# Replacements in an antibody Fv modelled against a DUF3263 domain-containing protein

Target, a DUF3263 domain-containing protein from Actinomycetes: MRVRQEPGEAIRWRQRSLLEAEFPADLAATVAADLRLDLHSVLELVDRGCPPELAIRILTPLPDEVGS

Starting Fv: VH: QVQLVQSGAEVKKPGASVKVSCKASGYTFTNYEISWVRQAPGQGIEWMGWILPEYEYTNYAQKVQGRVTMTTDRSTSTAYMDLRSLRSDDTAVYYCARLPFYVDEYGRLIDGEDVWGQGTTVTVSS VL: DVVMTQSPLSLPVTLGQPASISCRSSQSLQNILGGTYLNWFQQRPGQSPRRLIYKVSNRSSGVPDRFSGSGSGTDFTLKISRVEAEDVGFYYCMQYLQVPYTFGGGTKVEIK

Predicted structure:
Amino acid sequence: MRVRQEPGEAIRWRQRSLLEAEFPADLAATVAADLRLDLHSVLELVDRGCPPELAIRILTPLPDEVGS
Amino acid sequence: QVQLVQSGAEVKKPGASVKVSCKASGYTFTNYEISWVRQAPGQGIEWMGWILPEYEYTNYAQKVQGRVTMTTDRSTSTAYMDLRSLRSDDTAVYYCARLPFYVDEYGRLIDGEDVWGQGTTVTVSS
Amino acid sequence: DVVMTQSPLSLPVTLGQPASISCRSSQSLQNILGGTYLNWFQQRPGQSPRRLIYKVSNRSSGVPDRFSGSGSGTDFTLKISRVEAEDVGFYYCMQYLQVPYTFGGGTKVEIK
Repeated sequence: MRVRQEPGEAIRWRQRSLLEAEFPADLAATVAADLRLDLHSVLELVDRGCPPELAIRILTPLPDEVGS
Repeated sequence: QVQLVQSGAEVKKPGASVKVSCKASGYTFTNYEISWVRQAPGQGIEWMGWILPEYEYTNYAQKVQGRVTMTTDRSTSTAYMDLRSLRSDDTAVYYCARLPFYVDEYGRLIDGEDVWGQGTTVTVSS
Repeated sequence: DVVMTQSPLSLPVTLGQPASISCRSSQSLQNILGGTYLNWFQQRPGQSPRRLIYKVSNRSSGVPDRFSGSGSGTDFTLKISRVEAEDVGFYYCMQYLQVPYTFGGGTKVEIK
């Protein structure tokens, strides 16, 4: 059975998880609030040895570069 | 036909260096990491590190830190592993591998297919 | 470093019979989100390694369904439900919860 989460609850859970993974507090808050970022993917890249800032850069969806 | 093709076998003396190449084809080189591992005779597999070609960011195993440099040449889609100050216990088959991340359009890390080079035998003997 | 211990080191099997390989880690491979970071690799004679299983139980593309992985925490198992001649070779578990990634010592599967 799936547990339905409210957005504020999801953000708090994400922030706590990132702090437990030793992200800097400001970055943890930014990443927690950006729901485009898949937290499992972020943590997997950090576990593979990426610095947190690089992991975020890699995983942030690129804007559509073709305005046409 | 995704492929990684490595340079040929090397015989070296202690104290020398070796540079192994790994040419990629059949995929977008900068979209995947390249890992390096080695396998000494009669031994298991040892991870040496990885490089992200897009960012030229490297992560080395502590055991080889200071002796290894991993680089890429994006224009030829080739990764290199340079191991310096060789010792007899560096004798091994060295593999490059695309071990995976693939990032989809939603920013999710997807487990991709692994691709391995054929191996490069490096023998260090006096 | 996380130490990975495999057993057995040598596994003679009869064609068509099951095989089971054990892998034990010196610490839990589960991260804070509950993911468990354990791969299995196959290395056939004279060939490069090939990933069979990732994240404990997920088969890589093209891997036959006779291969299955299971386990949690520190104890993991690779099973081959019916061994075929092409399954001869070495099998390695690998953890990637933390750098440096480490492999088990390997299990040689051979036909008796």

The site is largely helical. It includes the target's acidic Glu44 and Asp47, basic Arg48, and hydrophobic Leu43, Leu45, Leu54 and Ile58. Antibody residues are marked HC (heavy chain) or LC (light chain) and numbered sequentially along each chain; unmarked residues belong to the target.

All structures and binding outcomes here come from computational prediction, not from measurement. Each mutant is made from and compared with the template, the best design up to that point.

## LC Y37H

LC Tyr37, in CDR-L1, rests against Glu44. With histidine there, the Fv is predicted to bind better, and this mutant becomes the template. LC His37 packs against Asp47 and hydrogen-bonds to it, while HC Asp111 no longer lies close to the like-charged Glu44. Both changes plausibly help.

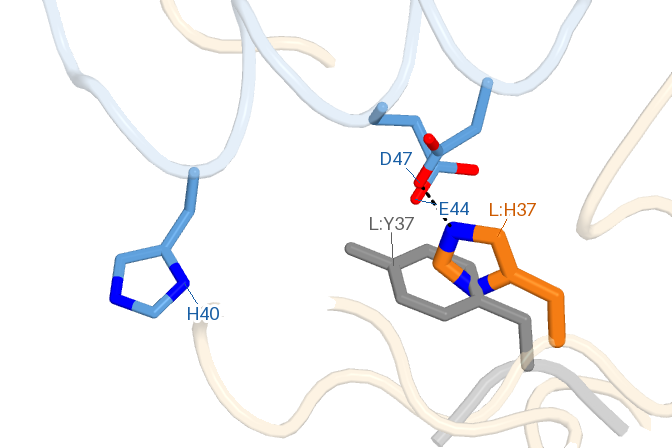
LC Y37H near target His40, Glu44 and Asp47, with the old side chain gray, the new one orange and target residues blue. The close-ups each come from a single predicted structure, whose polar contacts are dashed; the text counts only contacts that most of the models share.

## HC P100D + LC H37Y

HC Pro100, in CDR-H3, hydrogen-bonds through its backbone to Arg48, and LC His37 bonds to Asp47. The mutant is predicted to bind far worse and has no reliable pose. Removing the histidine and the loop-stiffening proline may both cost something.

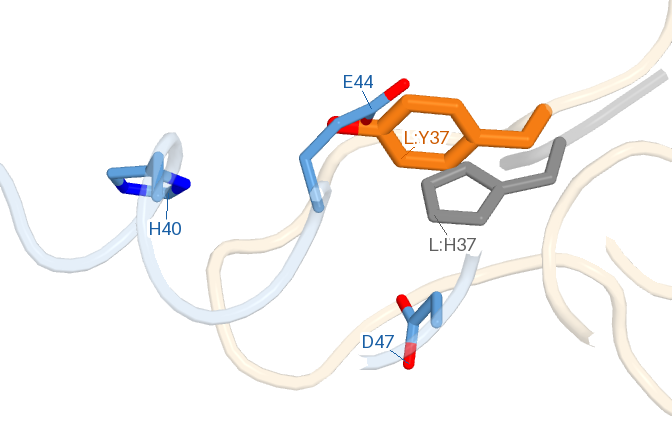
LC H37Y, superimposed on the template's pose, with target His40, Glu44 and Asp47.

## LC N31K + LC Y101R

LC Asn31 (CDR-L1) hydrogen-bonds to Asp47, while LC Tyr101 (CDR-L3) lies against Arg48 and bonds to its backbone. Predicted binding is far worse. Salt bridges form from LC Lys31 to Asp47 and from HC Asp111 to Arg48, but LC Arg101 keeps only the backbone bond, and LC Ile32 leaves Ser17, Glu20 and Ala21. The lost packing may outweigh the new charge pairs.

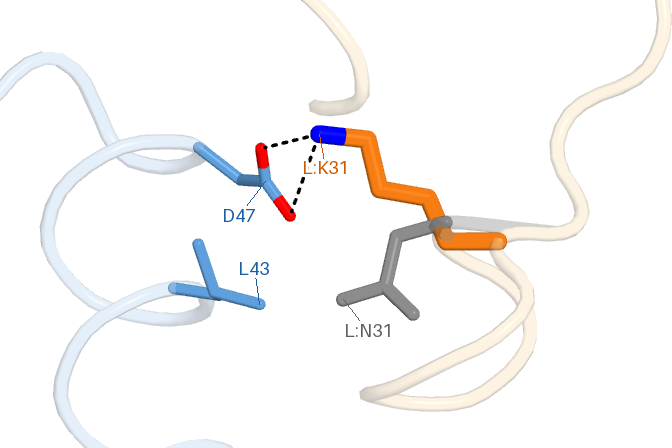
LC N31K with target Leu43 and Asp47.

## LC N31F + LC Y101V

The same partners of Asp47 and Arg48 become hydrophobic. This mutant is predicted to bind far worse, and the model cannot place it with confidence. Neither new side chain can hydrogen-bond, a likely liability here.

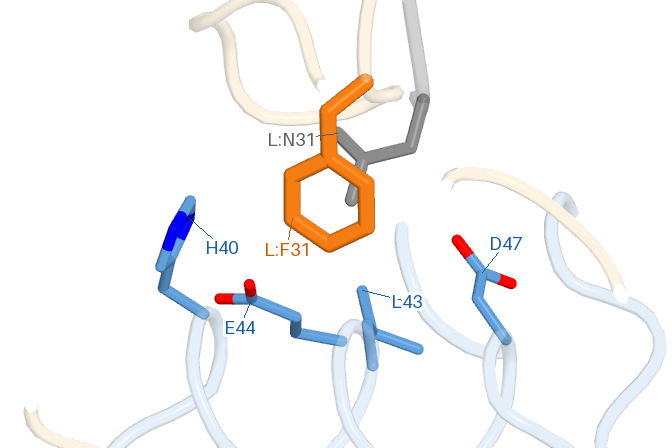
LC N31F with target His40, Leu43, Glu44 and Asp47.

## HC L99H

HC Leu99, in CDR-H3, has no consistent contact with the target. Histidine is predicted to bind worse. HC His99 packs against Arg48 and hydrogen-bonds to it, and HC Leu109 reaches Leu59, so the contacts do not explain the decline.

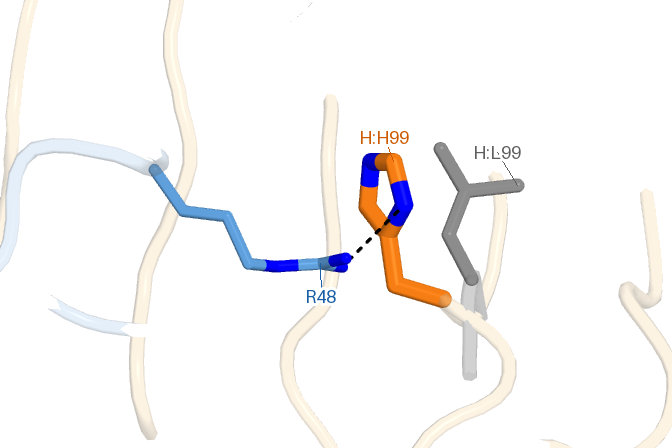
HC L99H with target Arg48.

## HC Y55H

HC Tyr55, in CDR-H2, covers Leu54, Arg57 and Ile58. The prediction for histidine is far worse binding, with no dependable pose. Its smaller, more polar ring probably suits this mostly hydrophobic patch poorly.

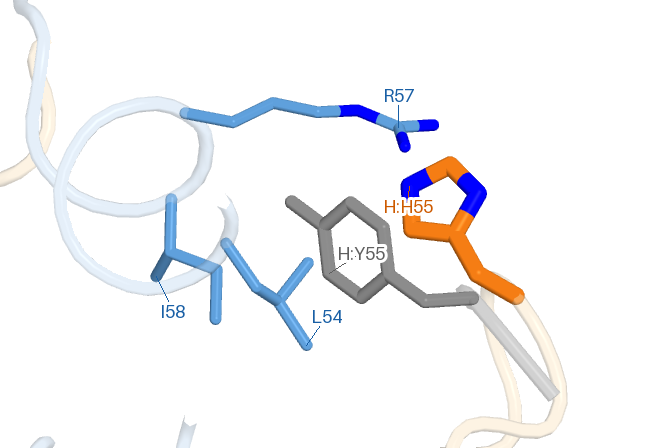
HC Y55H, superimposed on the template's pose, with target Leu54, Arg57 and Ile58.

## HC L109N

HC Leu109, in CDR-H3, nestles against Ser41, Glu44 and Leu45, and its backbone bonds to Ser41. With asparagine, the Fv is predicted to bind far worse and its placement is uncertain. The amide is close to leucine in size, so lost hydrophobicity is the likely cause.

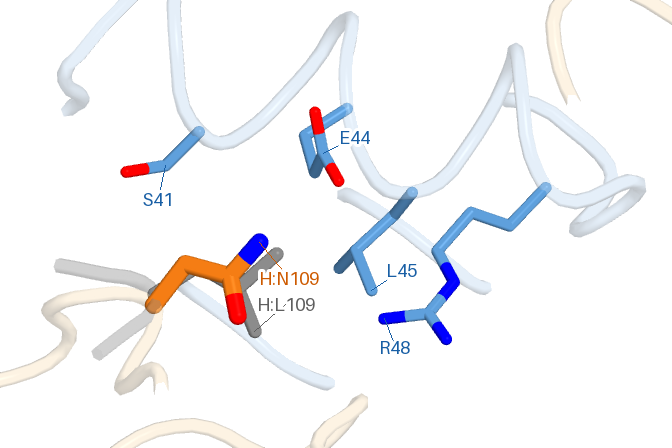
HC L109N with target Ser41, Glu44, Leu45 and Arg48.

## LC Y96W + LC L97R

In CDR-L3, LC Tyr96 hydrogen-bonds to Glu44 and rests on Arg48, while LC Leu97 grazes Asp47. The mutant is predicted to bind better and becomes the template. LC Trp96 packs against Glu44 and Arg48, LC Arg97 forms a salt bridge with Asp47, and LC His37 gains contact with Glu44. The broader ring and the complementary charge could each contribute.

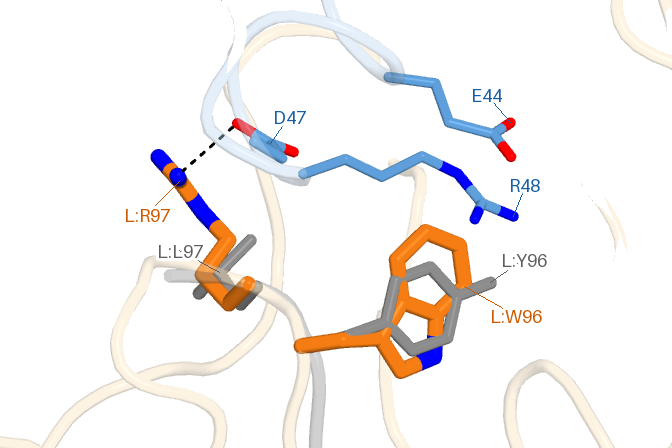
LC Y96W + LC L97R with target Glu44, Asp47 and Arg48.

## LC V99R + LC Y101E

LC Val99 (CDR-L3) touches Gly49, and LC Tyr101 holds Arg48. Binding is predicted to be far worse. LC Arg99 still meets Gly49, and HC Tyr57 gains a bond to its backbone. However, LC Glu101 scarcely reaches Arg48, and HC Trp50 stops packing there. An opposite charge appears a poor substitute for the rings around this arginine.

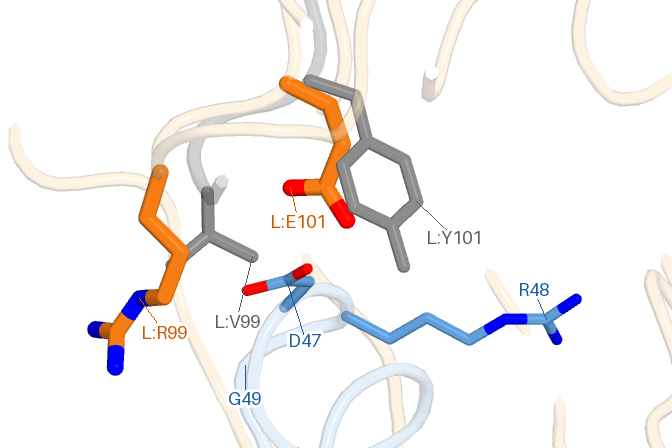
LC V99R + LC Y101E with target Asp47, Arg48 and Gly49.

## LC N31M + LC L33M + LC Y101K

LC Asn31 bonds to Asp47, LC Leu33 (CDR-L1) sits among Trp13, Leu39, His40 and Leu43, and LC Tyr101 holds Arg48. The mutant is predicted to bind worse. LC Met33 keeps all the leucine's partners, but LC Met31 shifts to His40 and Leu43, and LC Lys101 only brushes Arg48. The lost bonds to Asp47 and Arg48 are plausible causes.

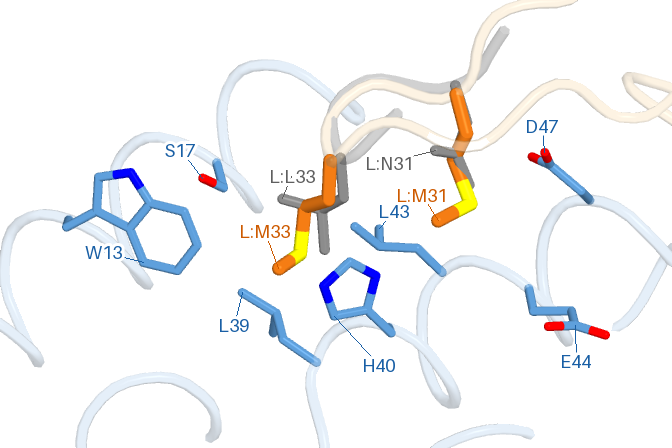
LC L33M + LC N31M with target Trp13, Leu39, His40, Leu43 and Asp47.

## HC F101V + LC I32V

HC Phe101 (CDR-H3) contacts Leu45 and Ile58, and LC Ile32 (CDR-L1) contacts Glu20 and Leu43. Predicted binding is about the same, and the template stays. HC Val101 meets Arg48 instead, and LC Val32 lies against Ser17, Glu20 and Ala21. Either both positions tolerate valine or the effects cancel.

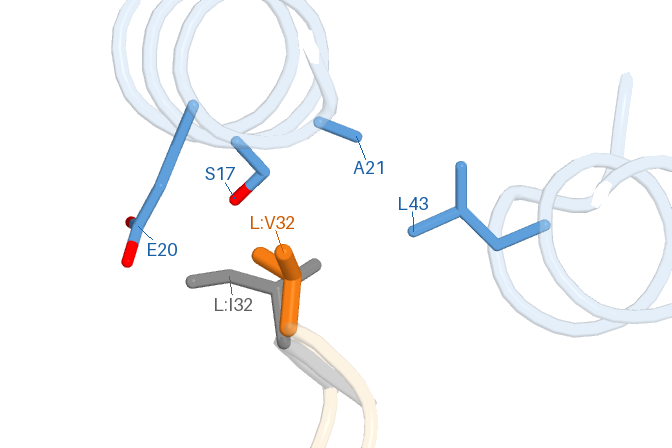
LC I32V with target Ser17, Glu20, Ala21 and Leu43.

## HC T58A + LC I32R + LC W96Y

HC Thr58 (CDR-H2) makes no lasting contact, LC Ile32 touches Glu20 and Leu43, and LC Trp96 spans Glu44 and Arg48. The mutant is predicted to bind about as well and is not adopted. HC Ala58 stays clear of the target, LC Arg32 meets Ala21 and bonds to the Glu20 backbone, and LC Tyr96 retains Arg48. Either ring seems serviceable at LC 96.

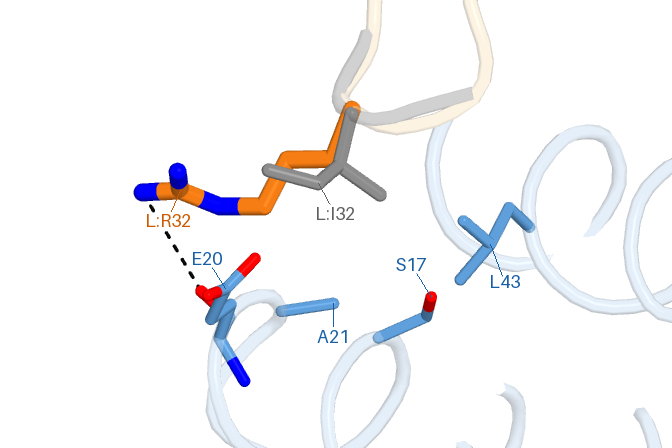
LC I32R with target Ser17, Glu20, Ala21 and Leu43.

## HC Y106D + LC L33V + LC W96K

HC Tyr106 (CDR-H3) skims Arg36, LC Leu33 occupies the patch around Trp13, and LC Trp96 covers Glu44 and Arg48. This combination is predicted to bind worse. HC Asp106 remains peripheral, and LC Val33 keeps its partners and adds a backbone bond to His40. LC Lys96 puts a positive charge beside Arg48, and LC His37 loses Asp47; both probably hurt.

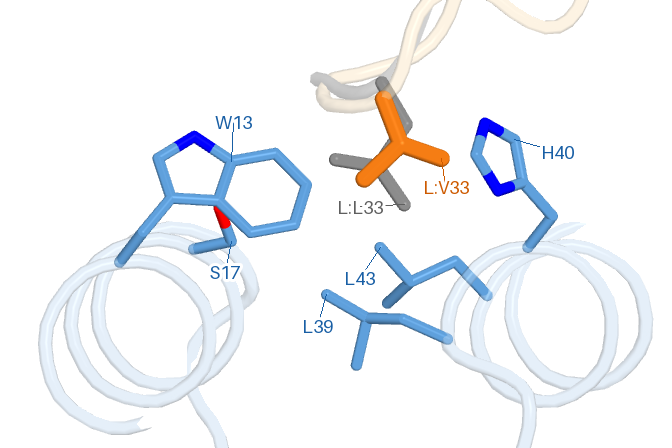
LC L33V with target Trp13, Ser17, Leu39, His40 and Leu43.

## LC L33S + LC W96R

The leucine near Trp13 and the tryptophan on Arg48 give way to polar residues. Worse binding is predicted. LC Ser33 hydrogen-bonds to His40 but abandons Trp13, Leu39 and Leu43. LC Arg96 sits close to Arg48, and LC His37 again loses Asp47, which suggests that positive charge at LC 96 is disruptive.

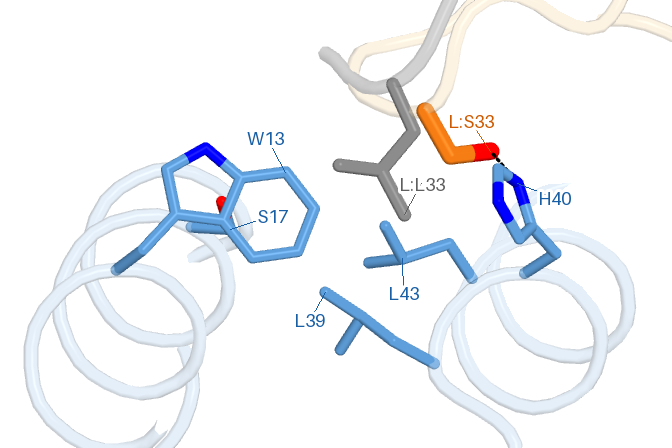
LC L33S with target Trp13, Ser17, Leu39, His40 and Leu43.

## HC L99H + HC Y102K + LC I32V

HC Leu99 and HC Tyr102, both in CDR-H3, lack consistent target contacts, while LC Ile32 touches Glu20 and Leu43. The mutant is predicted to bind better and becomes the template. HC His99 grazes Arg48, HC Lys102 makes no stable contact, and LC Val32 meets Ser17, Glu20 and Ala21. A new salt bridge from HC Glu33 to Arg48 may explain the gain. Since HC L99H alone fared worse, its effect may depend on context, and no single replacement can be credited.

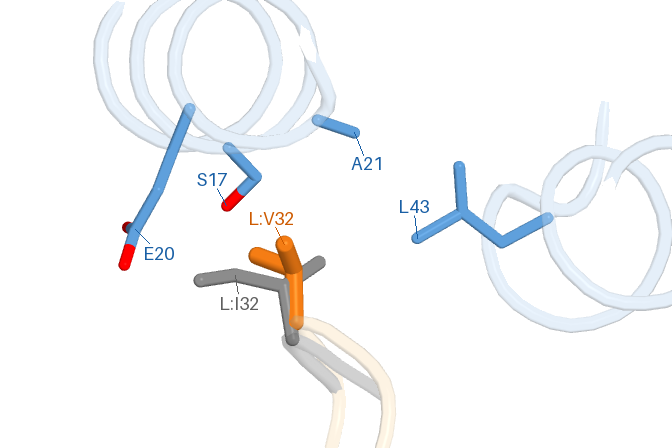
LC I32V with target Ser17, Glu20, Ala21 and Leu43.

## HC Y57E + LC G35D + LC Y101H

HC Tyr57 (CDR-H2) rests on Pro51 and Leu54, LC Gly35 (CDR-L1) has no regular partner, and LC Tyr101 holds Arg48. Predicted binding is essentially unchanged, so the template stands. HC Glu57 keeps both contacts, and LC Asp35 bonds to His40, while LC Asn31 loses its bond to Asp47. LC His101 packs against Arg48 and bonds to the Asp47 and Arg48 backbone, apparently filling the tyrosine's role.

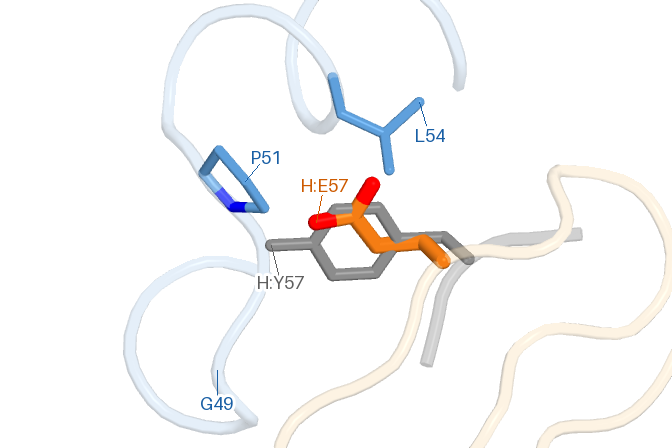
HC Y57E with target Gly49, Pro51 and Leu54.

## HC Y57E + LC V99T

HC Tyr57 contacts Pro51 and Leu54, and LC Val99 contacts Gly49. The mutant is predicted to bind much as the template does and is set aside. HC Glu57 preserves the packing, while LC Thr99 lightly touches Asp47, Arg48 and Gly49. Neither position seems demanding.

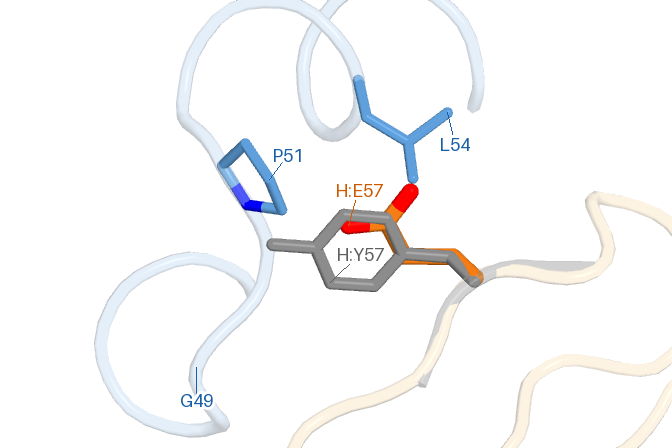
HC Y57E with target Gly49, Pro51 and Leu54.

## HC L52I + LC G35D + LC V99T

HC Leu52 (CDR-H2) brushes Cys50, Leu54 and Ile58, LC Gly35 has no regular partner, and LC Val99 touches Gly49. Predicted binding is comparable, and the template is retained. HC Ile52 and LC Thr99 make only glancing contacts. LC Asp35 bonds to His40, but LC Val32 loses Ser17; such small changes may balance.

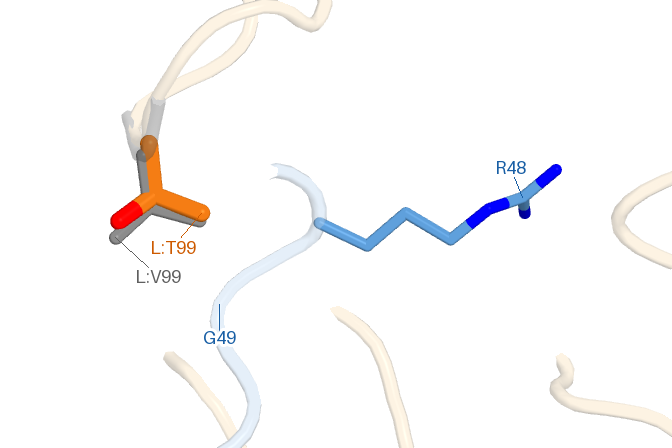
LC V99T with target Arg48 and Gly49.

## The final design and what the target favors

The best design carries HC L99H + HC Y102K + LC I32V + LC Y37H + LC Y96W + LC L97R. It is predicted to bind far better than the starting Fv, with moderate confidence in the modelled interface.

Final Fv: VH: QVQLVQSGAEVKKPGASVKVSCKASGYTFTNYEISWVRQAPGQGIEWMGWILPEYEYTNYAQKVQGRVTMTTDRSTSTAYMDLRSLRSDDTAVYYCARHPFKVDEYGRLIDGEDVWGQGTTVTVSS VL: DVVMTQSPLSLPVTLGQPASISCRSSQSLQNVLGGTHLNWFQQRPGQSPRRLIYKVSNRSSGVPDRFSGSGSGTDFTLKISRVEAEDVGFYYCMQWRQVPYTFGGGTKVEIK

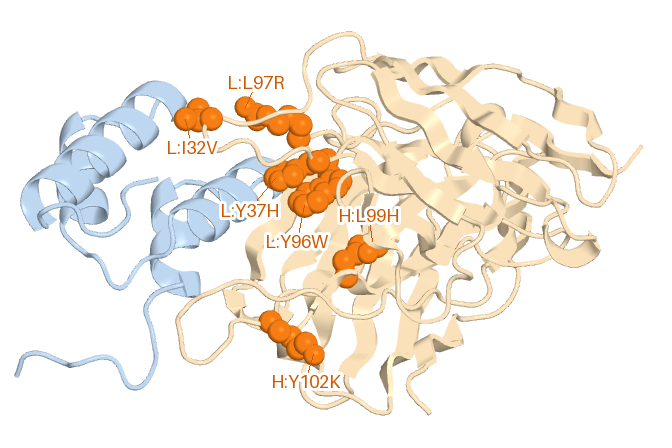
The final complex, with the target pale blue, the Fv pale orange and side chains that differ from the start as orange spheres.

The predictions favor surrounding Arg48 with aromatic rings, at HC 50, LC 96 and LC 101, with HC Glu33 as a charge partner. Asp47 suits hydrogen-bond donors and a positive charge, supplied by LC Asn31, LC His37 and LC Arg97, while LC Lys55 pairs with Glu44. The nonpolar patches favor tyrosine at HC 55, leucine at HC 109 and probably a hydrophobic residue at LC 33. LC 32 and HC 57 appear more permissive.

The predictions most clearly disfavor histidine at HC 55 and asparagine at HC 109. Mutants that replace HC Pro100, put a positive charge at LC 96 or remove the ring at LC 101 also fare worse, although each carries other replacements. An added salt bridge or hydrogen bond does not ensure better predicted binding, particularly when existing packing is lost.